# Side-chain substitutions in a nanobody against the RQC P-site tRNA stabilizing factor

A phenylalanine on a target strand sat at the centre of this binding site, with aliphatic residues beside it and lysines and arginines on nearby loops. The target was the RQC P-site tRNA stabilizing factor from Eubacteriales, and the binder was a nanobody (VHH). All structures and outcomes here are computed predictions, and none was checked in the lab.

Target sequence: MRLDKYLKISRLIKRRTVANDACDAGRVSVNGKPAKAHTAVSVGDVIRIAFGNNTVKVRVTEVKETMKKDEAREMYEVLTDEVEDHEEKTD

Starting nanobody: EVQLVESGGGLVQPGGSLTLSCAASGFSVDEAITAWYRQAPGKKRELVAFIIGDHRINYMDSVKGRFTISRDNAKNSVYLQMNSLRAEDTAVYYCAAFDLSSFKMSWGQGTLVTVSS

Backbone model:
Amino acid sequence: MRLDKYLKISRLIKRRTVANDACDAGRVSVNGKPAKAHTAVSVGDVIRIAFGNNTVKVRVTEVKETMKKDEAREMYEVLTDEVEDHEEKTD
Amino acid sequence: EVQLVESGGGLVQPGGSLTLSCAASGFSVDEAITAWYRQAPGKKRELVAFIIGDHRINYMDSVKGRFTISRDNAKNSVYLQMNSLRAEDTAVYYCAAFDLSSFKMSWGQGTLVTVSS
Repeated sequence: MRLDKYLKISRLIKRRTVANDACDAGRVSVNGKPAKAHTAVSVGDVIRIAFGNNTVKVRVTEVKETMKKDEAREMYEVLTDEVEDHEEKTD
Repeated sequence: EVQLVESGGGLVQPGGSLTLSCAASGFSVDEAITAWYRQAPGKKRELVAFIIGDHRINYMDSVKGRFTISRDNAKNSVYLQMNSLRAEDTAVYYCAAFDLSSFKMSWGQGTLVTVSS
């Protein structure tokens, strides 16, 4: 599936034209490489979207041509920098 | 014109709660990445939590389980529910929006949260 279409169907970027523009501006990468709107997206791919000085990372868990609004979150798993280990840093 | 107006900051005791509000105009909050940042005295501004698409993300580990970002599309507003507040949560909290069409960040004026006995 095209990256711009995937971003719209998954509702990560609500409008396909905006998703296309984000790719063209270098704001989206797939598996660590800058991606184009037509880049193919497969299950297991990691997509990064830049905003300001931050990024959001998602792993693709499902690729379907149509999804209900309530099911769009099931197309990806958000990867965060959250750590469950104990914090014992000196203060 | 894009405008973000925060409210709800104030003085609160440790263990207390506050709800921050951000009223947005000039864009739809559901068409942007919306976020809360904070800046403590002498520190850099840091991302606390954000919403992309329909997904809410607590970015900062220290607020996990205590803070909740939310969005009300009908009121075009973003919220940060802060529970179990600690002294280290003292900061100016900023509402921010990243417009995915223009790639511009917009910022509110900030609202001060002070957690002290």

Numbering runs sequentially along each chain and follows no antibody scheme. At the start, binder residues I33, L47, F50 and F98 surrounded that phenylalanine, target F51. Binder D30 formed a salt bridge with target K14, and binder Y37 hydrogen-bonded to target N54. Each design added one substitution to the current lead, meaning the best design up to that point, and was compared with it.

## E31Q

With E31Q in CDR1, predicted binding was essentially unchanged. The glutamate had only grazed target K14 and R15, while the glutamine rested against R15. Binder I52 also reached target I49, and binder H55 hydrogen-bonded to target Y76. The negative charge seemed dispensable in this background, and the starting design remained the current lead.

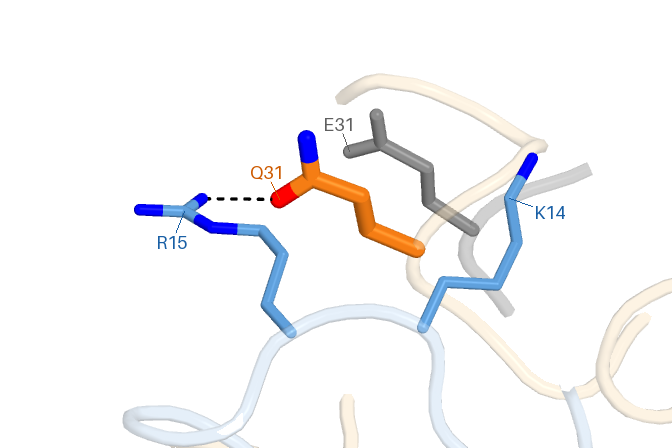
E31Q beside target K14 and R15, with the old side chain in gray, the new one in orange and target residues in blue. The close-ups each come from a single predicted structure, whose polar contacts are dashed; the description keeps to bonds found in a majority of the models.

## F103L

F103L in CDR3 was predicted to be tolerated, without a gain, and was not kept. The phenylalanine had lain across target D21, A22 and A25 on a helix and R27 just beyond it. Leucine retained only A25, which suggests that the ring's broader coverage brought little net benefit.

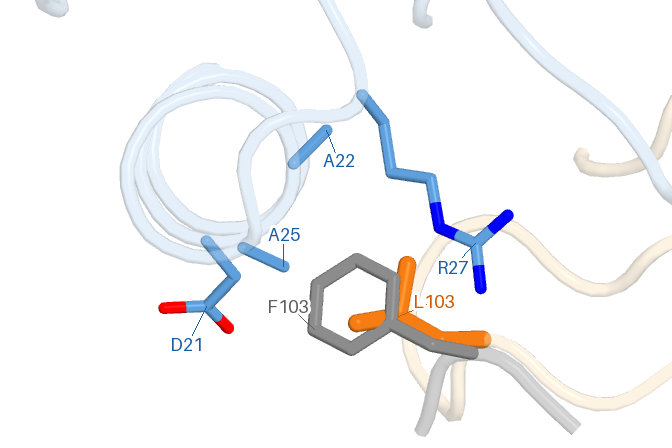
F103L with target D21, A22, A25 and R27.

## S101V

Computed binding stayed about level with S101V in CDR3. Serine had brushed target V18, and valine made only glancing contact with R15 and V18. Binder F98 picked up target R27, while binder L100 lost target I13. The added nonpolar surface apparently found no firm seat, so serine stayed.

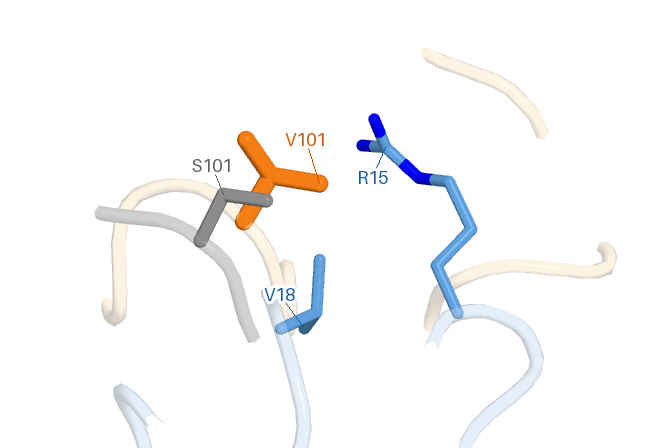
S101V near target R15 and V18.

## S102T

S102T, also in CDR3, was about even by the score and was not carried forward. Neither side chain had a steady target contact, so the extra methyl group probably had nothing to act on. Binder F98 gained contact with target R27, to no evident effect.

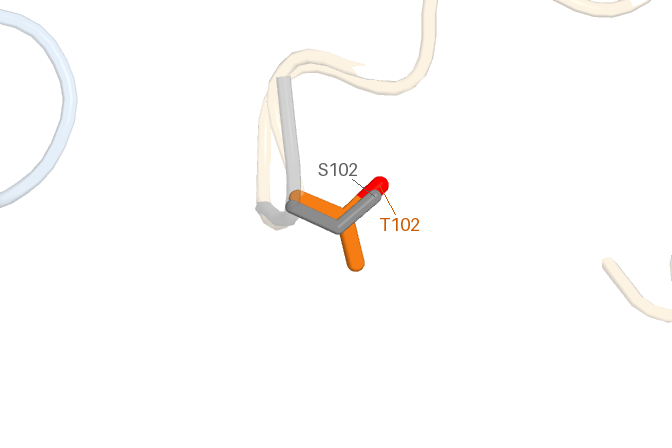
S102T, with no target residue close enough to be drawn.

## R56A

R56A in CDR2 was predicted to boost binding greatly, and this design became the current lead. Arginine had no steady partner, whereas alanine sat against target Y76. Binder D54 now lay against target R11 and formed a backbone-to-backbone hydrogen bond with it, and binder H55 hydrogen-bonded to the backbone of target K69. In exchange, binder H55 and I57 gave up their packing against target V78, and binder L100 lost target I13.

A plausible reading is that a long, positive side chain had kept CDR2 from settling against a surface that was itself rich in basic residues. A residue can be costly even when it makes no lasting contact.

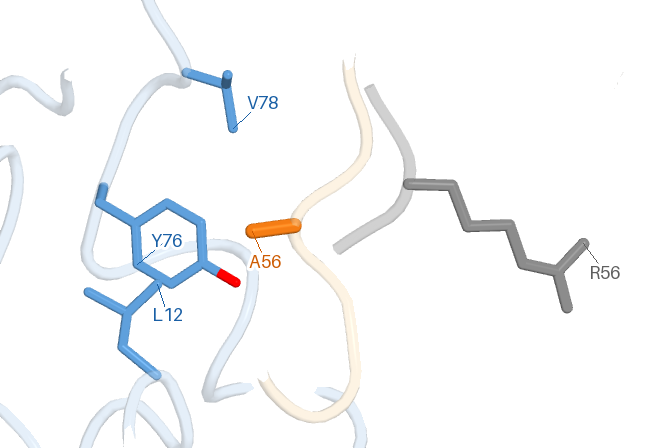
R56A with target L12, Y76 and V78, the old binder laid onto the new pose.

## F50V

F50V in CDR2 left predicted binding about the same and was not kept. The ring had touched target F51 and V56, and valine held only F51. Binder I52 gained target I49 and F51, which may have compensated, and a backbone hydrogen bond appeared between binder D30 and target K14.

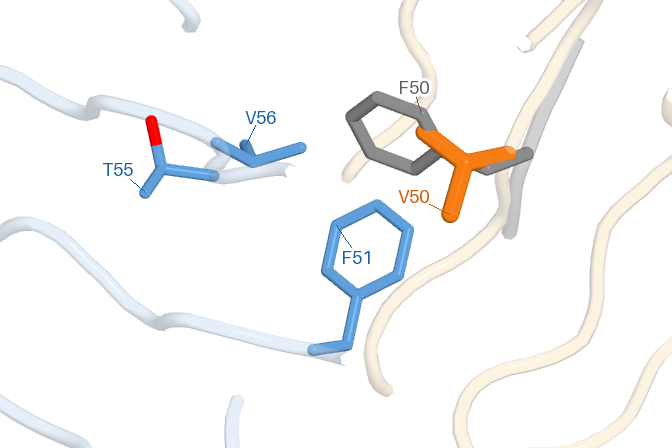
F50V with target F51, T55 and V56.

## I57D

Computed binding went down with I57D in CDR2. Isoleucine had only skimmed target V78, and aspartate found no steady partner. The larger changes were next door: the hydrogen bonds from binder D54 and H55 to the backbones of target R11 and K69 disappeared, as did the contact between binder A56 and target Y76. H55 leaned on target Y76 and V78 instead. Isoleucine may therefore have helped hold the loop in position, and it was retained.

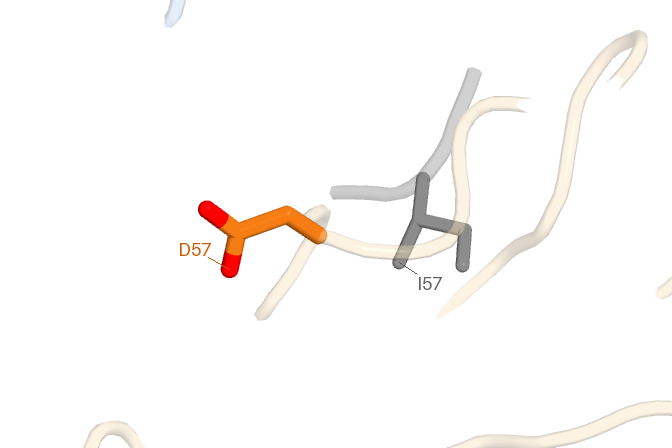
I57D, with no target residue near enough to show.

## F103L on the R56A background

Made alongside R56A, F103L improved predicted binding and joined the current lead. Phenylalanine had covered target A22, A25 and R27, while leucine settled on A22 alone. Binder I33 gained target V56, and binder S101 hydrogen-bonded to target R15.

The smaller residue may have allowed a closer fit elsewhere. Since the same substitution had been neutral in the starting design, its benefit appeared to depend on R56A.

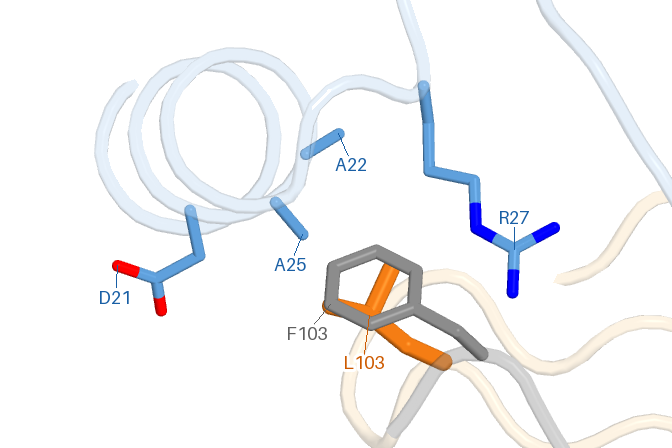
F103L in the R56A background, with target D21, A22, A25 and R27.

## F98L

F98L in CDR3 made little difference to computed binding, so phenylalanine stayed. Leucine kept the ring's contact with target F51 but not with R27. Binder L103 took up R27 through packing and a backbone hydrogen bond, and binder L47 gained target F51, while the bond from binder S101 to target R15 was lost. An aromatic ring did not seem essential here.

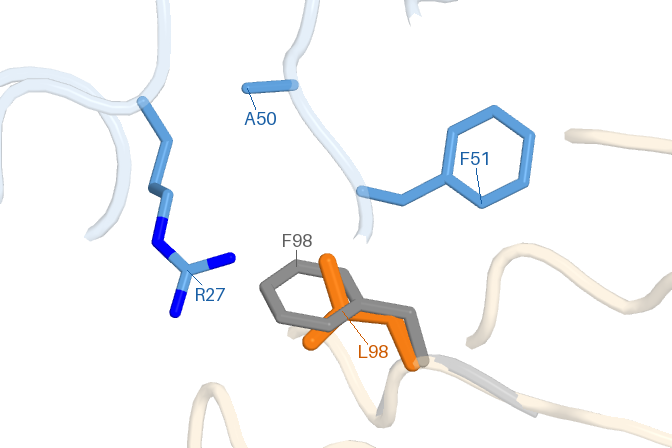
F98L with target R27, A50 and F51.

## F98I

F98I was far inferior by the score and was dropped. Where phenylalanine had pressed against target R27 and F51, isoleucine scarcely reached F51. Packing was also lost between binder I33, Y37 and I52 and target V56, N54 and L12, respectively. A salt bridge from binder D54 to target K14 appeared, and binder L103 reached target R27 and F51, without making up the difference.

Leucine and isoleucine are isomers, so shape is the likely explanation. Isoleucine branches at the beta carbon, which puts bulk near the backbone and may have disturbed the fit around F51.

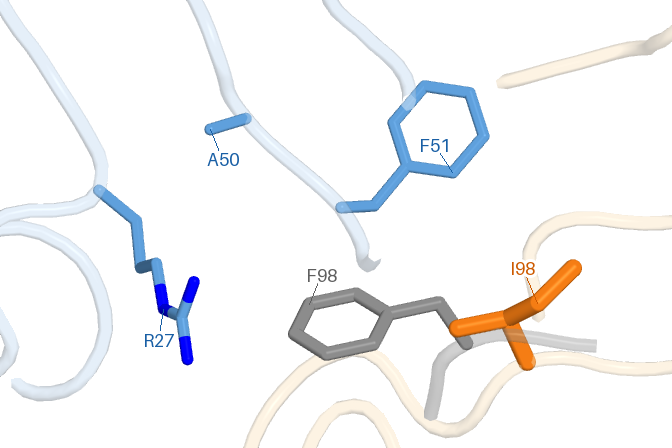
F98I with target R27, A50 and F51.

## L100E

L100E in CDR3 was predicted to be severely damaging, and leucine was kept. It had been in loose contact with target I13, V18 and I49, all nonpolar. Glutamate lay against V18, while binder I33, L47 and H55 lost target V56, N54 and A72, respectively. A carboxylate in such surroundings probably sheds water without finding a compensating charge.

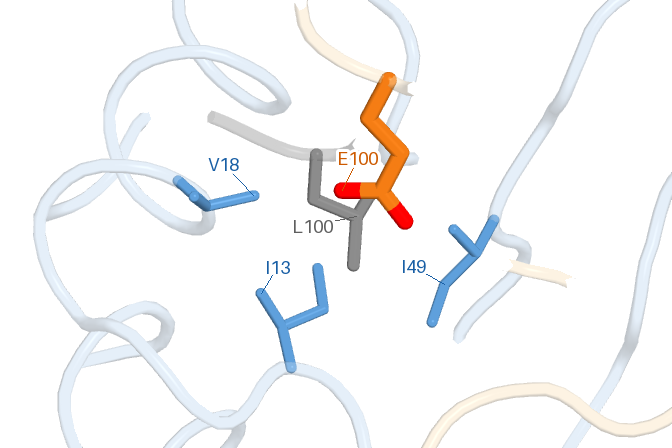
L100E with target I13, V18 and I49.

## D30Y

Predicted binding was reduced by D30Y in CDR1. Aspartate's salt bridge with target K14 gave way to a hydrogen bond and packing from tyrosine. Binder D54 paired with K14 instead and binder N58 touched target T80, but the positive binder R71 also ended up close to K14. The loss of the original pairing and this repulsion could both have contributed, and aspartate stayed.

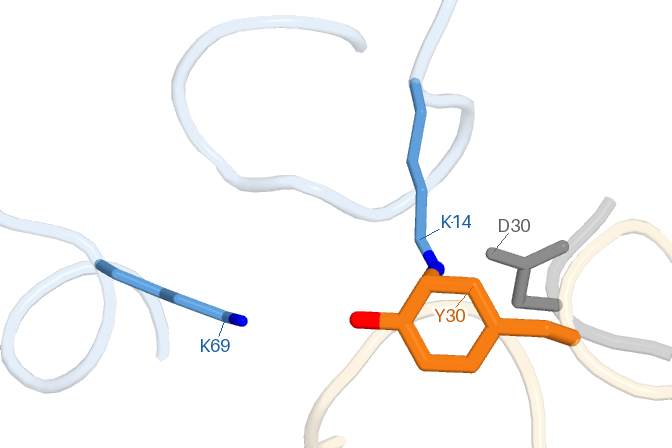
D30Y with target K14 and K69.

## S101V on the R56A and F103L background

With R56A and F103L present, computed binding went up with S101V, making this design the current lead. Serine's hydrogen bond to target R15 was exchanged for valine's packing against target V18. Covering a nonpolar patch can be worth more than a hydrogen bond that competes with water. That reading also fits the earlier neutral result, when valine had hardly reached V18.

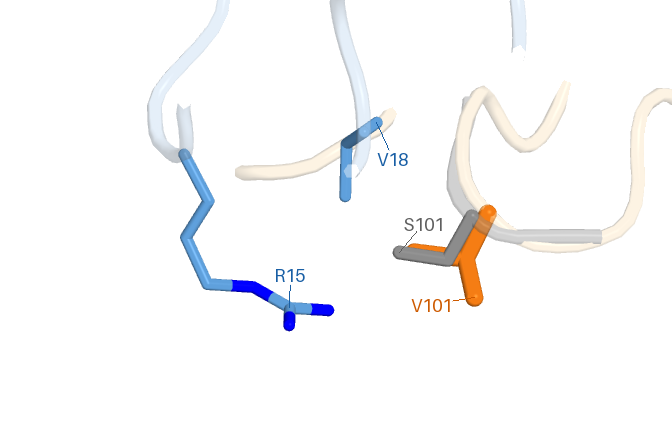
S101V in the R56A and F103L background, with target R15 and V18.

## F50V on the R56A, F103L and S101V background

In this setting, F50V was predicted to diminish binding and was set aside. Valine touched target F51 and V56, as phenylalanine had, so its own partners did not explain the drop. Elsewhere, binder E31, I33 and H55 lost target K14, V56 and A72, respectively. Binder I52 gained target I49, and target K14 acquired both a salt bridge to binder D54 and a like-charged neighbour in binder R71. The ring's bulk perhaps supported this pose more than it had the earlier one.

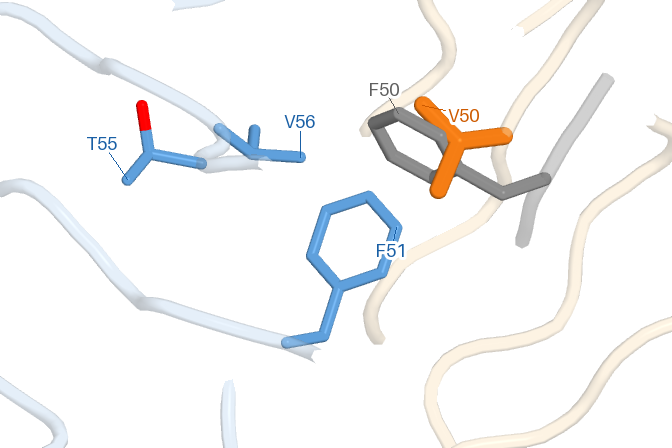
F50V in the R56A, F103L and S101V background, with target F51, T55 and V56.

## I33F

Computed binding fell sharply with I33F in CDR1, so isoleucine was retained. It had sat against target F51 and V56, whereas phenylalanine contacted I49 and F51. Binder L100 gained target I13, and binder L103 came away from target A22. The larger ring may have crowded the centre of the interface and displaced CDR3.

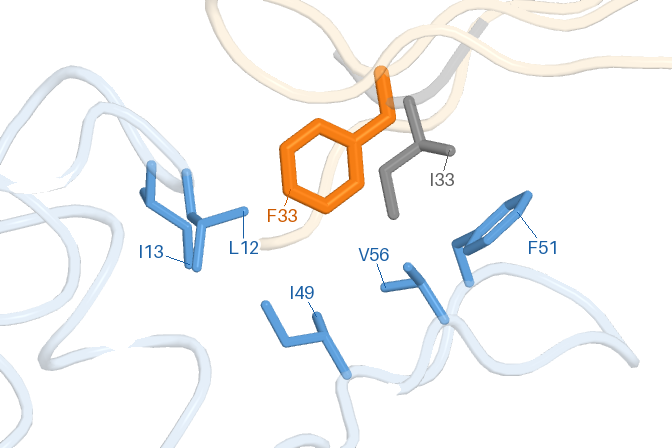
I33F with target L12, I13, I49, F51 and V56.

## L103I

L103I in CDR3 greatly reduced predicted binding and was not kept. Leucine had rested on target A22, while isoleucine shifted to A25 and R27. Binder L100 gained target I13, and binder E31 lost target K14. The contacts alone did not explain so large a drop, since leucine had lost A22 without penalty in the starting background. As at position 98, beta branching may have suited the site poorly.

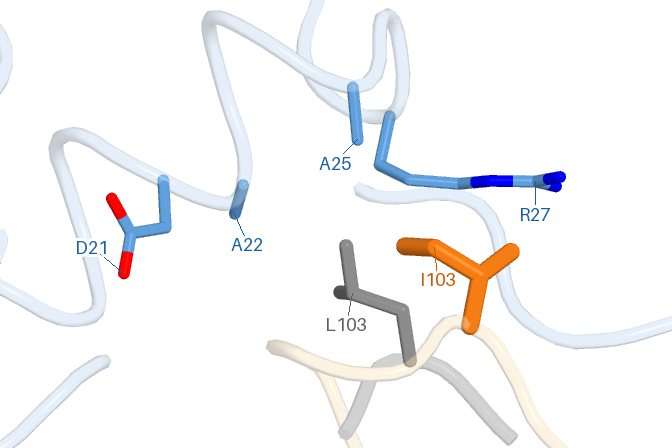
L103I with target D21, A22, A25 and R27.

## The design carrying R56A, S101V and F103L

The best design overall combined R56A, S101V and F103L. It was far superior to the start by the score, and its interface was predicted with confidence.

Final nanobody: EVQLVESGGGLVQPGGSLTLSCAASGFSVDEAITAWYRQAPGKKRELVAFIIGDHAINYMDSVKGRFTISRDNAKNSVYLQMNSLRAEDTAVYYCAAFDLVSLKMSWGQGTLVTVSS

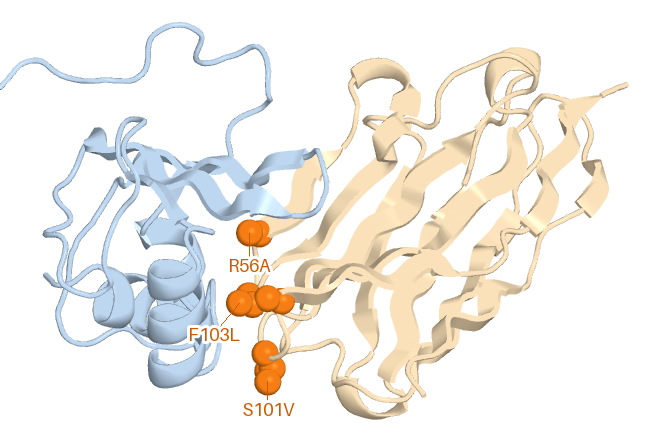
The whole final complex, with the target in pale blue, the binder in pale orange and the side chains that differ from the start as orange spheres.

## What this target wants from a binder

The predictions favored a closely fitted hydrophobic centre around target F51 and V56, supplied by binder I33, F50, I52 and F98, with framework Y37 and L47 holding target N54. Position 33 preferred isoleucine to a larger ring, position 50 was safer as phenylalanine, and position 98 accepted phenylalanine or leucine.

In CDR2, they favored a small residue at 56 against target Y76 and isoleucine over aspartate at 57, with binder D54 and H55 bonding to the target backbone. Acidic side chains suited the basic loop, where binder D30, E31 and D54 ended up paired with target K14, R15 and R11, respectively, although glutamine had been tolerated at 31 in the starting design.

Along the target helix bearing V18 and A22, the preference was for nonpolar binder residues: leucine at 100, valine at 101 and leucine at 103. The last two helped only in backgrounds containing R56A, so a neutral substitution can be worth retesting after the pose changes. The choices to avoid, by these predictions, were arginine at 56, an acid at 57 or 100, isoleucine at 98 or 103, phenylalanine at 33 and tyrosine in place of the aspartate at 30.